# A helical minibinder against the FMN reductase RutF

The starting design was a 79-residue helical minibinder modelled against RutF, a bacterial NADH-dependent FMN reductase. All structures and shifts in binding described here were computed, and none was checked by experiment.

Target sequence: MPVSADNFKKALQLWVSGVAIVTTQSEKHGVRGMTVTAFSSVSAQPPQILVCINQSADTGENIDVSGAFAVNVLNAGQQADSNNFSGGSSQEERFANTVWEIGKFGTPMLSDSIMSLECKVVEKVAAGTHWIIIGEVMEAISRTGEPLLYYRGAYRQLDADV

Starting binder: HPPKISWPEFAEQFLDKAFAESPFAFYLTEQEIKEILEAFQKNSKKLLKKAIAEVTPEIQAYVLGLFENAKRQYKELNQ

In silico complex, binder last:
Amino acid sequence: MPVSADNFKKALQLWVSGVAIVTTQSEKHGVRGMTVTAFSSVSAQPPQILVCINQSADTGENIDVSGAFAVNVLNAGQQADSNNFSGGSSQEERFANTVWEIGKFGTPMLSDSIMSLECKVVEKVAAGTHWIIIGEVMEAISRTGEPLLYYRGAYRQLDADV
Amino acid sequence: HPPKISWPEFAEQFLDKAFAESPFAFYLTEQEIKEILEAFQKNSKKLLKKAIAEVTPEIQAYVLGLFENAKRQYKELNQ
């Protein structure tokens, strides 16, 4: 028998992660975004990443329509942005309370992230309650700063270089 | 006149969508999720604080924020 959902969640809380906001825009739905921690590189040639998005999330529907999304990896000072995009707020409130602009490939990009990737959808795979969305990276913007981290139910920051 | 959707029904739809759009619901047990929904549906901040007593302050703040947002959005729906 596989582990229970609660035991699975308990174990996975020990996996430290960065924090990102996935953003997208479509003519039908406008701008949408949500906070994620399920992000990974996939390949350098071609340049591909993945994100995992709950199948019932509004942002996932918008990505299906537009075929494009951005991943905005947050800096240590962006806890408020992370909270703002973590559900509960309307999409209008989310974007009104953050600084953003439309990128070269039509996706909203947060201005203060340490890294933003504009992606075109390559593939979408059903996995449990989620989609694994694979994107080809069309533009990459990086900025100076330290990453926002999440570990054991709390935001964390790097202490020092080793 | 009465709203087109009841508060308990709205609260359930609100939480389902909010948790689907958040990595932080992952830090709640299934029992905590059930008790949070009950607290929302009863519009009881006291029950809500009891339901989340064992989670981190960050997760507590997240859930309390959802409660206030749900009430605000319900009020706006009825204007």

Binder helix 2 lay at the centre of the interface. Its P23 rested on target T35, V36 and T37, its F24 and Y27 met the surface around target Y150, and its F26 covered target F8, K9 and L12. Binder helices 1 and 5 ran beside target S86, G87 and G88, and the start of helix 5 reached target A154. Salt bridges joined binder K17, E21, E30 and R72 to target D58, R94, K9 and E93, respectively.

## Helix 2 and its surroundings

The first candidate, F24Y/F26H/Y62L/R72L, scored below the starting design. Binder Y24 kept the phenylalanine's packing and added a hydrogen bond to target S82. However, H26 lost the packing on target F8, K9 and L12, L62 gave up a hydrogen bond to the backbone of target S86, and L72 could not pair with target E93. The cost could not be assigned to any one change.

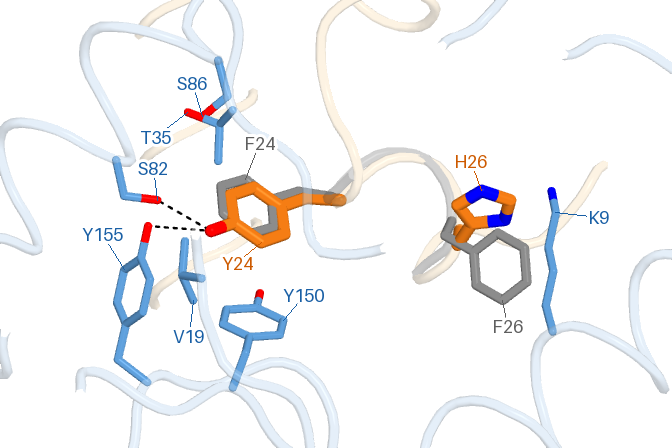
Binder F24Y and F26H near target K9, S82, S86, Y150 and Y155, with old side chains in gray, new ones in orange and target residues in blue. Each close-up shows one of several predicted models, with close polar atoms joined by dashes; only those that persist from model to model count as bonds in the text.

With S22W/F26D/Y27H/Q73N, predicted binding was essentially unchanged, so the starting design remained the parent, the best design so far. Binder H27 kept the tyrosine's contacts and added a hydrogen bond to the backbone of target G153. W22 still lay against target S86 but lost its hydrogen bond, D26 retained only target K9, and N73 hardly reached target G88. Gains and losses may have cancelled, or each may have mattered little.

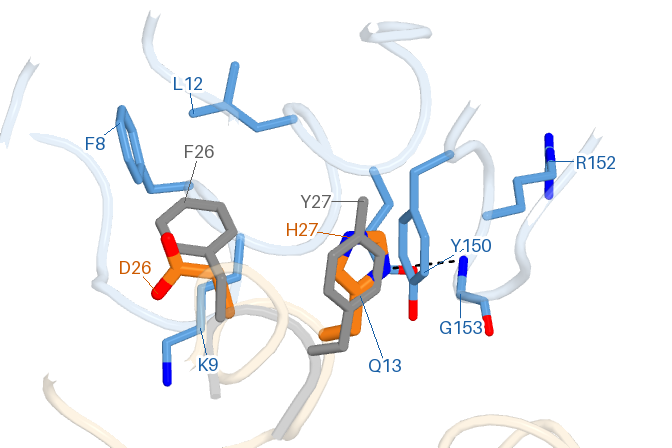
Binder Y27H and F26D with target F8, K9, L12, Q13, Y150 and G153.

P23V/A25L/F26R/L66F was computed to be strongly unfavorable. The binder could not be placed reliably, which left no new contacts to interpret. Losing the rigid proline against target T35 to T37 was one possible cause, and added bulk at binder positions 25 and 66 was another.

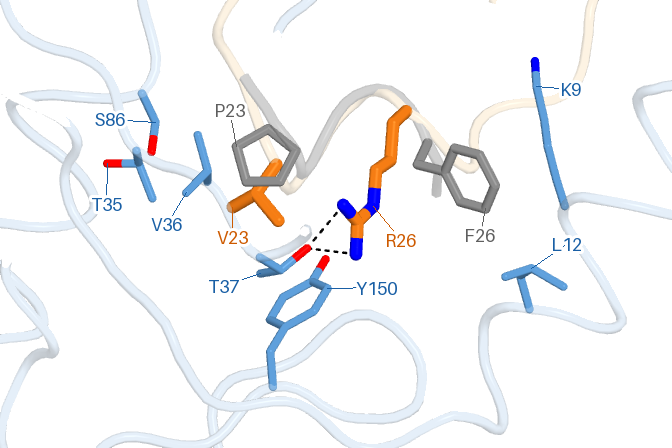
Binder P23V and F26R with target K9, L12, T35, V36 and T37.

## Helices 1 and 5 and an outlying loop

K17R scored level with the parent. The binder's lysine had formed a salt bridge with target D58, whereas the arginine found no lasting partner. That bridge therefore seemed to contribute little.

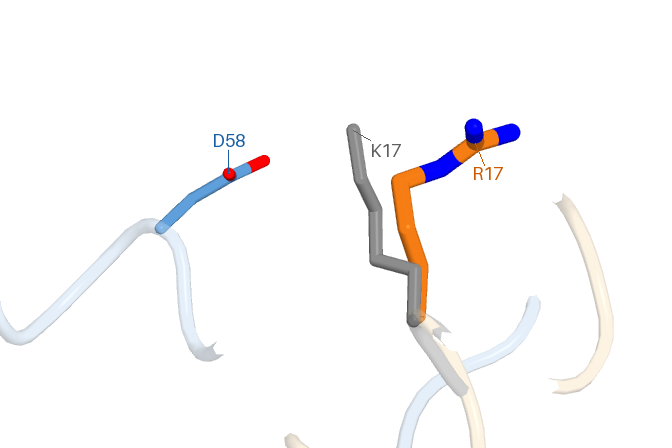
Binder K17R shown with target D58.

E58D improved predicted binding and was carried forward. The binder's glutamate had leaned on target A154 alone, while the shorter aspartate also met target Y155 and hydrogen-bonded to its backbone. Binder I59 settled against target G153, although binder S22 lost its hydrogen bond to target S86. Since the charge was the same, the benefit probably came from a carboxylate better placed against the target strand.

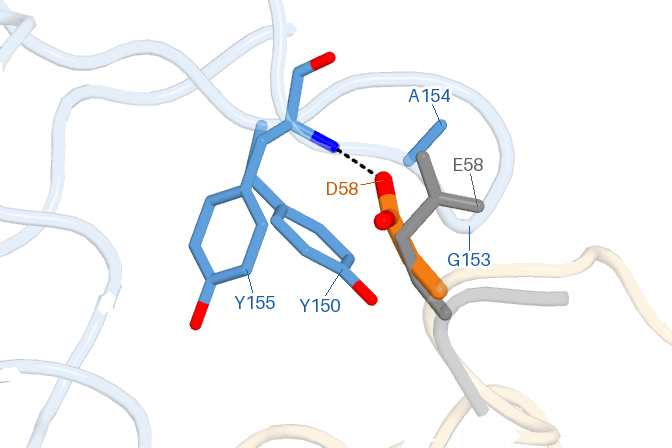
Binder E58D beside target Y150, G153, A154 and Y155.

S44D made no appreciable difference to computed binding and was not kept. Neither serine nor aspartate at this binder loop position had a stable contact with the target.

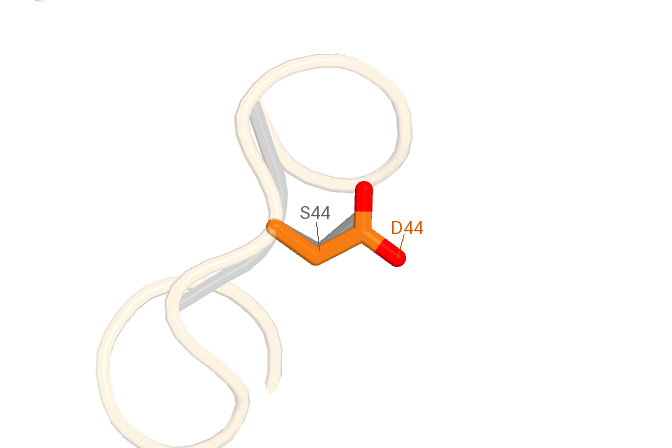
Binder S44D, with no target residue near enough to be drawn.

With G65R, computed binding went up, and this candidate became the parent. Glycine had offered the target nothing, whereas arginine reached from helix 5 to lie against target N83 and hydrogen-bond to it. Other contacts shifted too: binder F24 gained target T35, L66 replaced A18 against target G87, and Y62 drew away from target S86. The N83 contact was the likeliest explanation, though replacing glycine may also have steadied the helix.

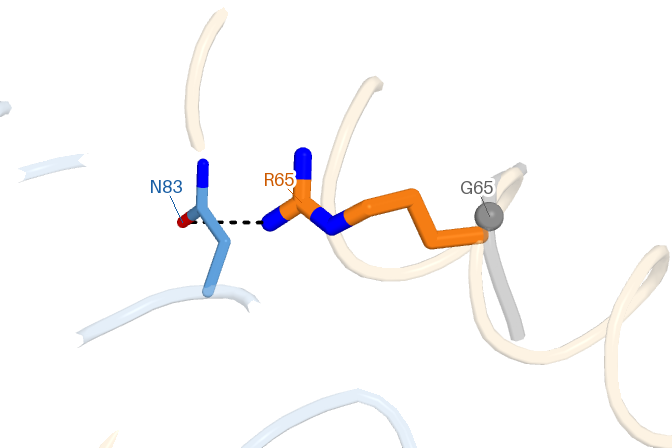
Binder G65R next to target N83.

## The central helix and its flanks

For K17Q/F26W/S44D/N69L, predicted binding was about the same, and the parent stayed. Binder Q17 traded the salt bridge for a hydrogen bond to the backbone of target S56, and W26 covered target F8 and L12. L69 exchanged a hydrogen bond to the backbone of target G87 for packing against G88 and S89, while D44 remained out of contact. Binder R65 lost its hydrogen bond to target N83, which may have offset any gain.

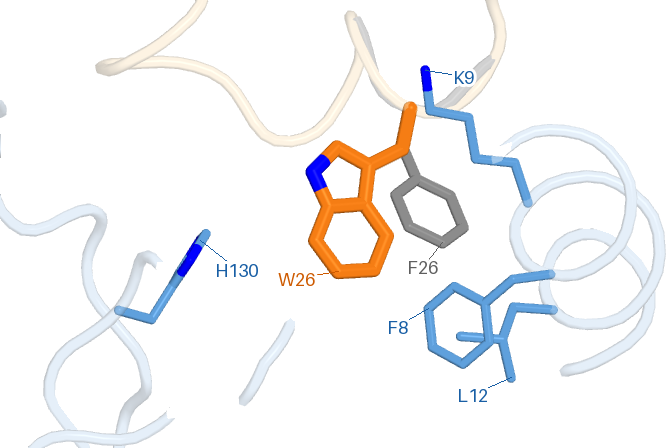
Binder F26W among target F8, K9, L12 and H130.

E21Y reduced predicted binding. The binder's tyrosine kept the contacts with target A57 and the D58 backbone, added packing on target M34, and removed a negative charge from beside target D58. It also gave up the salt bridge to target R94, and the more distant bridge from binder E30 to target K9 disappeared. The charge pairing was apparently worth more than the extra packing and the relief of repulsion.

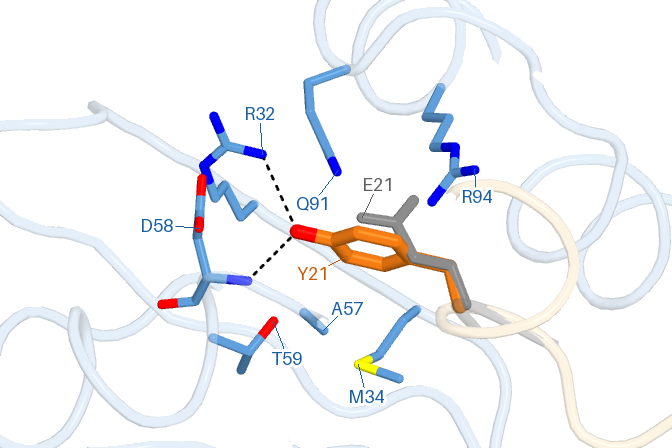
Binder E21Y with target M34, A57, D58 and R94.

The candidate F24I/F26I/I33M/N69I scored below the parent. Binder F24 had fitted against target T35, S86, Y150 and Y155, but I24 only grazed that area, and I26 withdrew from target F8 and L12. M33 stayed marginal, while I69 swapped its hydrogen bond for packing much as leucine had. Because changes at binder positions 26 and 69 had been tolerated in other combinations, loss of the ring at 24 was the leading suspect, though it was not isolated.

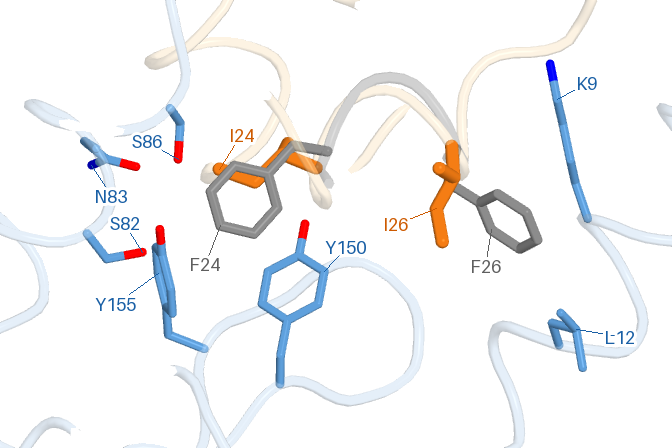
Binder F24I and F26I near target K9, L12, S86, Y150 and Y155.

L28A was computed to be unfavorable. This binder residue hydrogen-bonded to target K9 through its backbone, and alanine preserved that bond, so the direct contacts did not explain the result. The leucine may have supported the binder's own fold between helices 2 and 3.

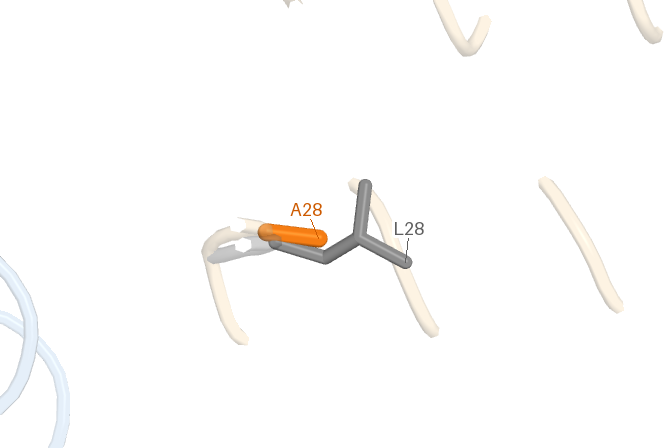
Binder L28A, with no target residue within drawing distance.

After I59W, computed binding went down sharply. The binder's isoleucine had sat against target G153, whereas tryptophan only brushed G153 and Y150. Binder Y27 also lost its packing on target R152 and G153. A glycine lets a partner come close to the target backbone, and the large indole probably did not fit that narrow space.

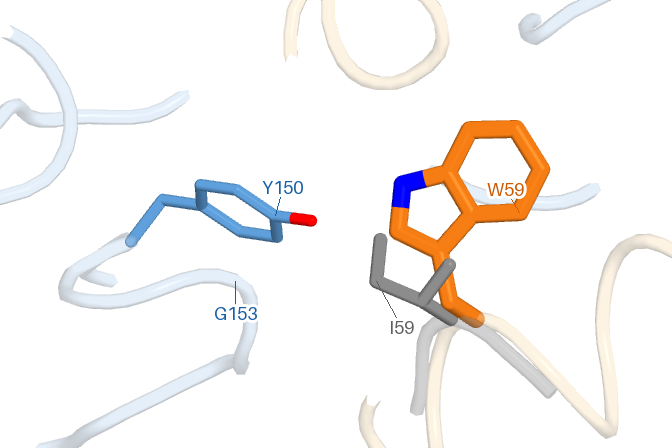
Binder I59W beside target Y150 and G153.

P23E/F26E/L28E/Y62R scored far below the parent. Binder E23 held only target V36 from the stretch that proline had covered, E26 made just glancing contact, and R62 had no steady partner. E28 kept the backbone hydrogen bond to target K9, but binder E30 lost its salt bridge there. Plausible causes were a charge placed in the proline's uncharged site and the removal of binder L28, already unfavorable as a single change to alanine.

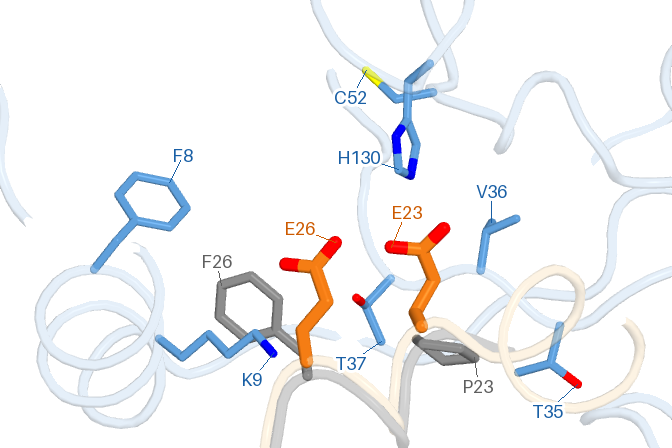
Binder P23E and F26E with target F8, K9, T35, V36, T37 and H130.

## The interface rim and helix 5

D16E/F26E/T29S/P57E was computed to be favorable and became the parent. The contacts did not account for this. Binder E16 and E57 stayed clear of the target, S29 skimmed target D6 as threonine had, and E26 gave up the phenylalanine's packing to sit loosely near target K9 and Q13. Longer-range attraction to K9 or effects on the binder's helices were possible, but no single change could be credited. The result did suggest that F26E alone had not caused the previous candidate's large drop.

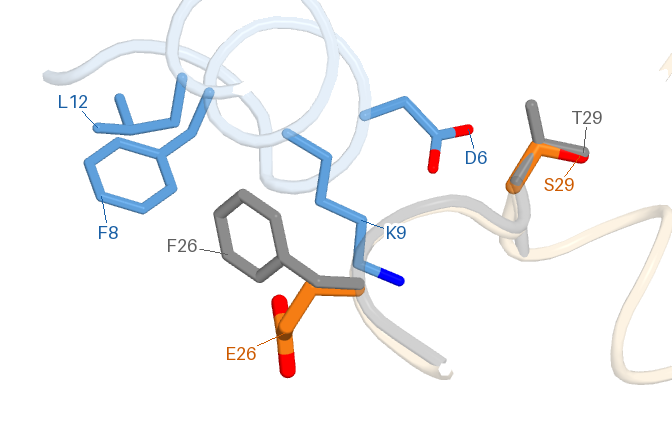
Binder F26E and T29S near target D6, F8, K9 and L12.

R65S lowered computed binding, so arginine was retained. The short serine lost both the hydrogen bond and the packing with target N83. Binder F24 left target T35, L66 left target G87, and Y62 returned to target S86, reversing the shifts seen with G65R. This supported the inference that the arginine's reach mattered.

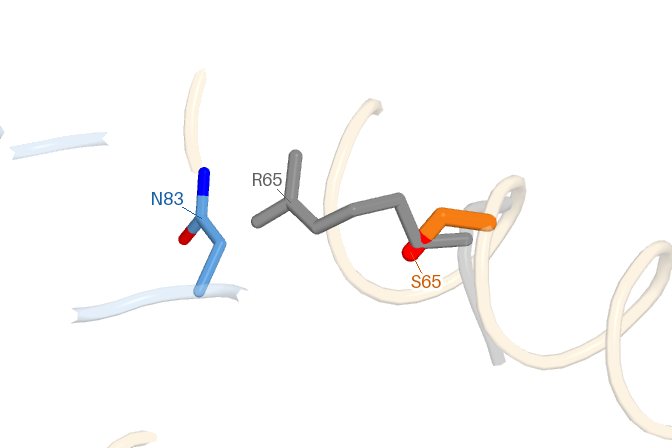
Binder R65S shown with target N83.

## The whole interface

The best design carried D16E/F26E/T29S/P57E/E58D/G65R. It scored far above the starting design, and its interface was predicted with confidence.

Final binder: HPPKISWPEFAEQFLEKAFAESPFAEYLSEQEIKEILEAFQKNSKKLLKKAIAEVTEDIQAYVLRLFENAKRQYKELNQ

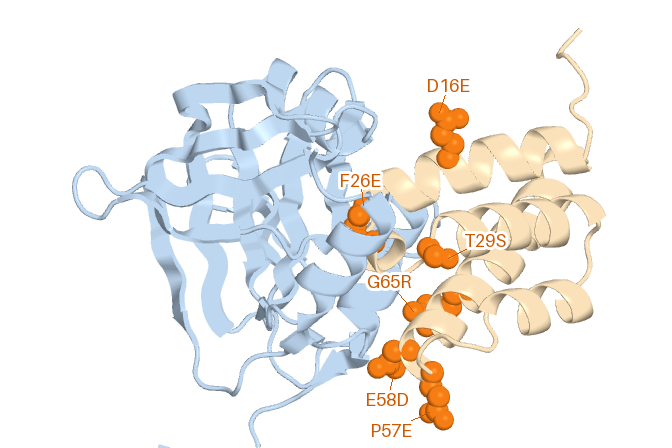
The final complex, with the target in pale blue, the binder in pale orange and side chains that differ from the start as orange spheres.

The predictions favored a binder centred on helix 2, with proline at 23 against target T35 to T37, phenylalanine at 24 against target Y150 and Y155, and a ring at 27 near target G153. These preferences rested on contacts and combined changes. Binder position 26 looked important in the starting structure, yet it did not require a hydrophobic side chain.

Single changes gave firmer guidance. The predictions favored a short carboxylate at binder 58 for the backbone of target Y155, a compact hydrophobic residue at 59 against target G153, and a long hydrogen-bond donor at 65 for target N83. They also favored keeping binder E21 paired with target R94, and keeping binder L28 in its loop. Binder positions 17 and 44 were indifferent to the changes tried.

The predictions argued against a bulky ring at binder 59, short side chains at 28 or 65, and trading the charge at 21 for aromatic packing. Every combination that replaced binder P23 or F24 was also computed to be unfavorable.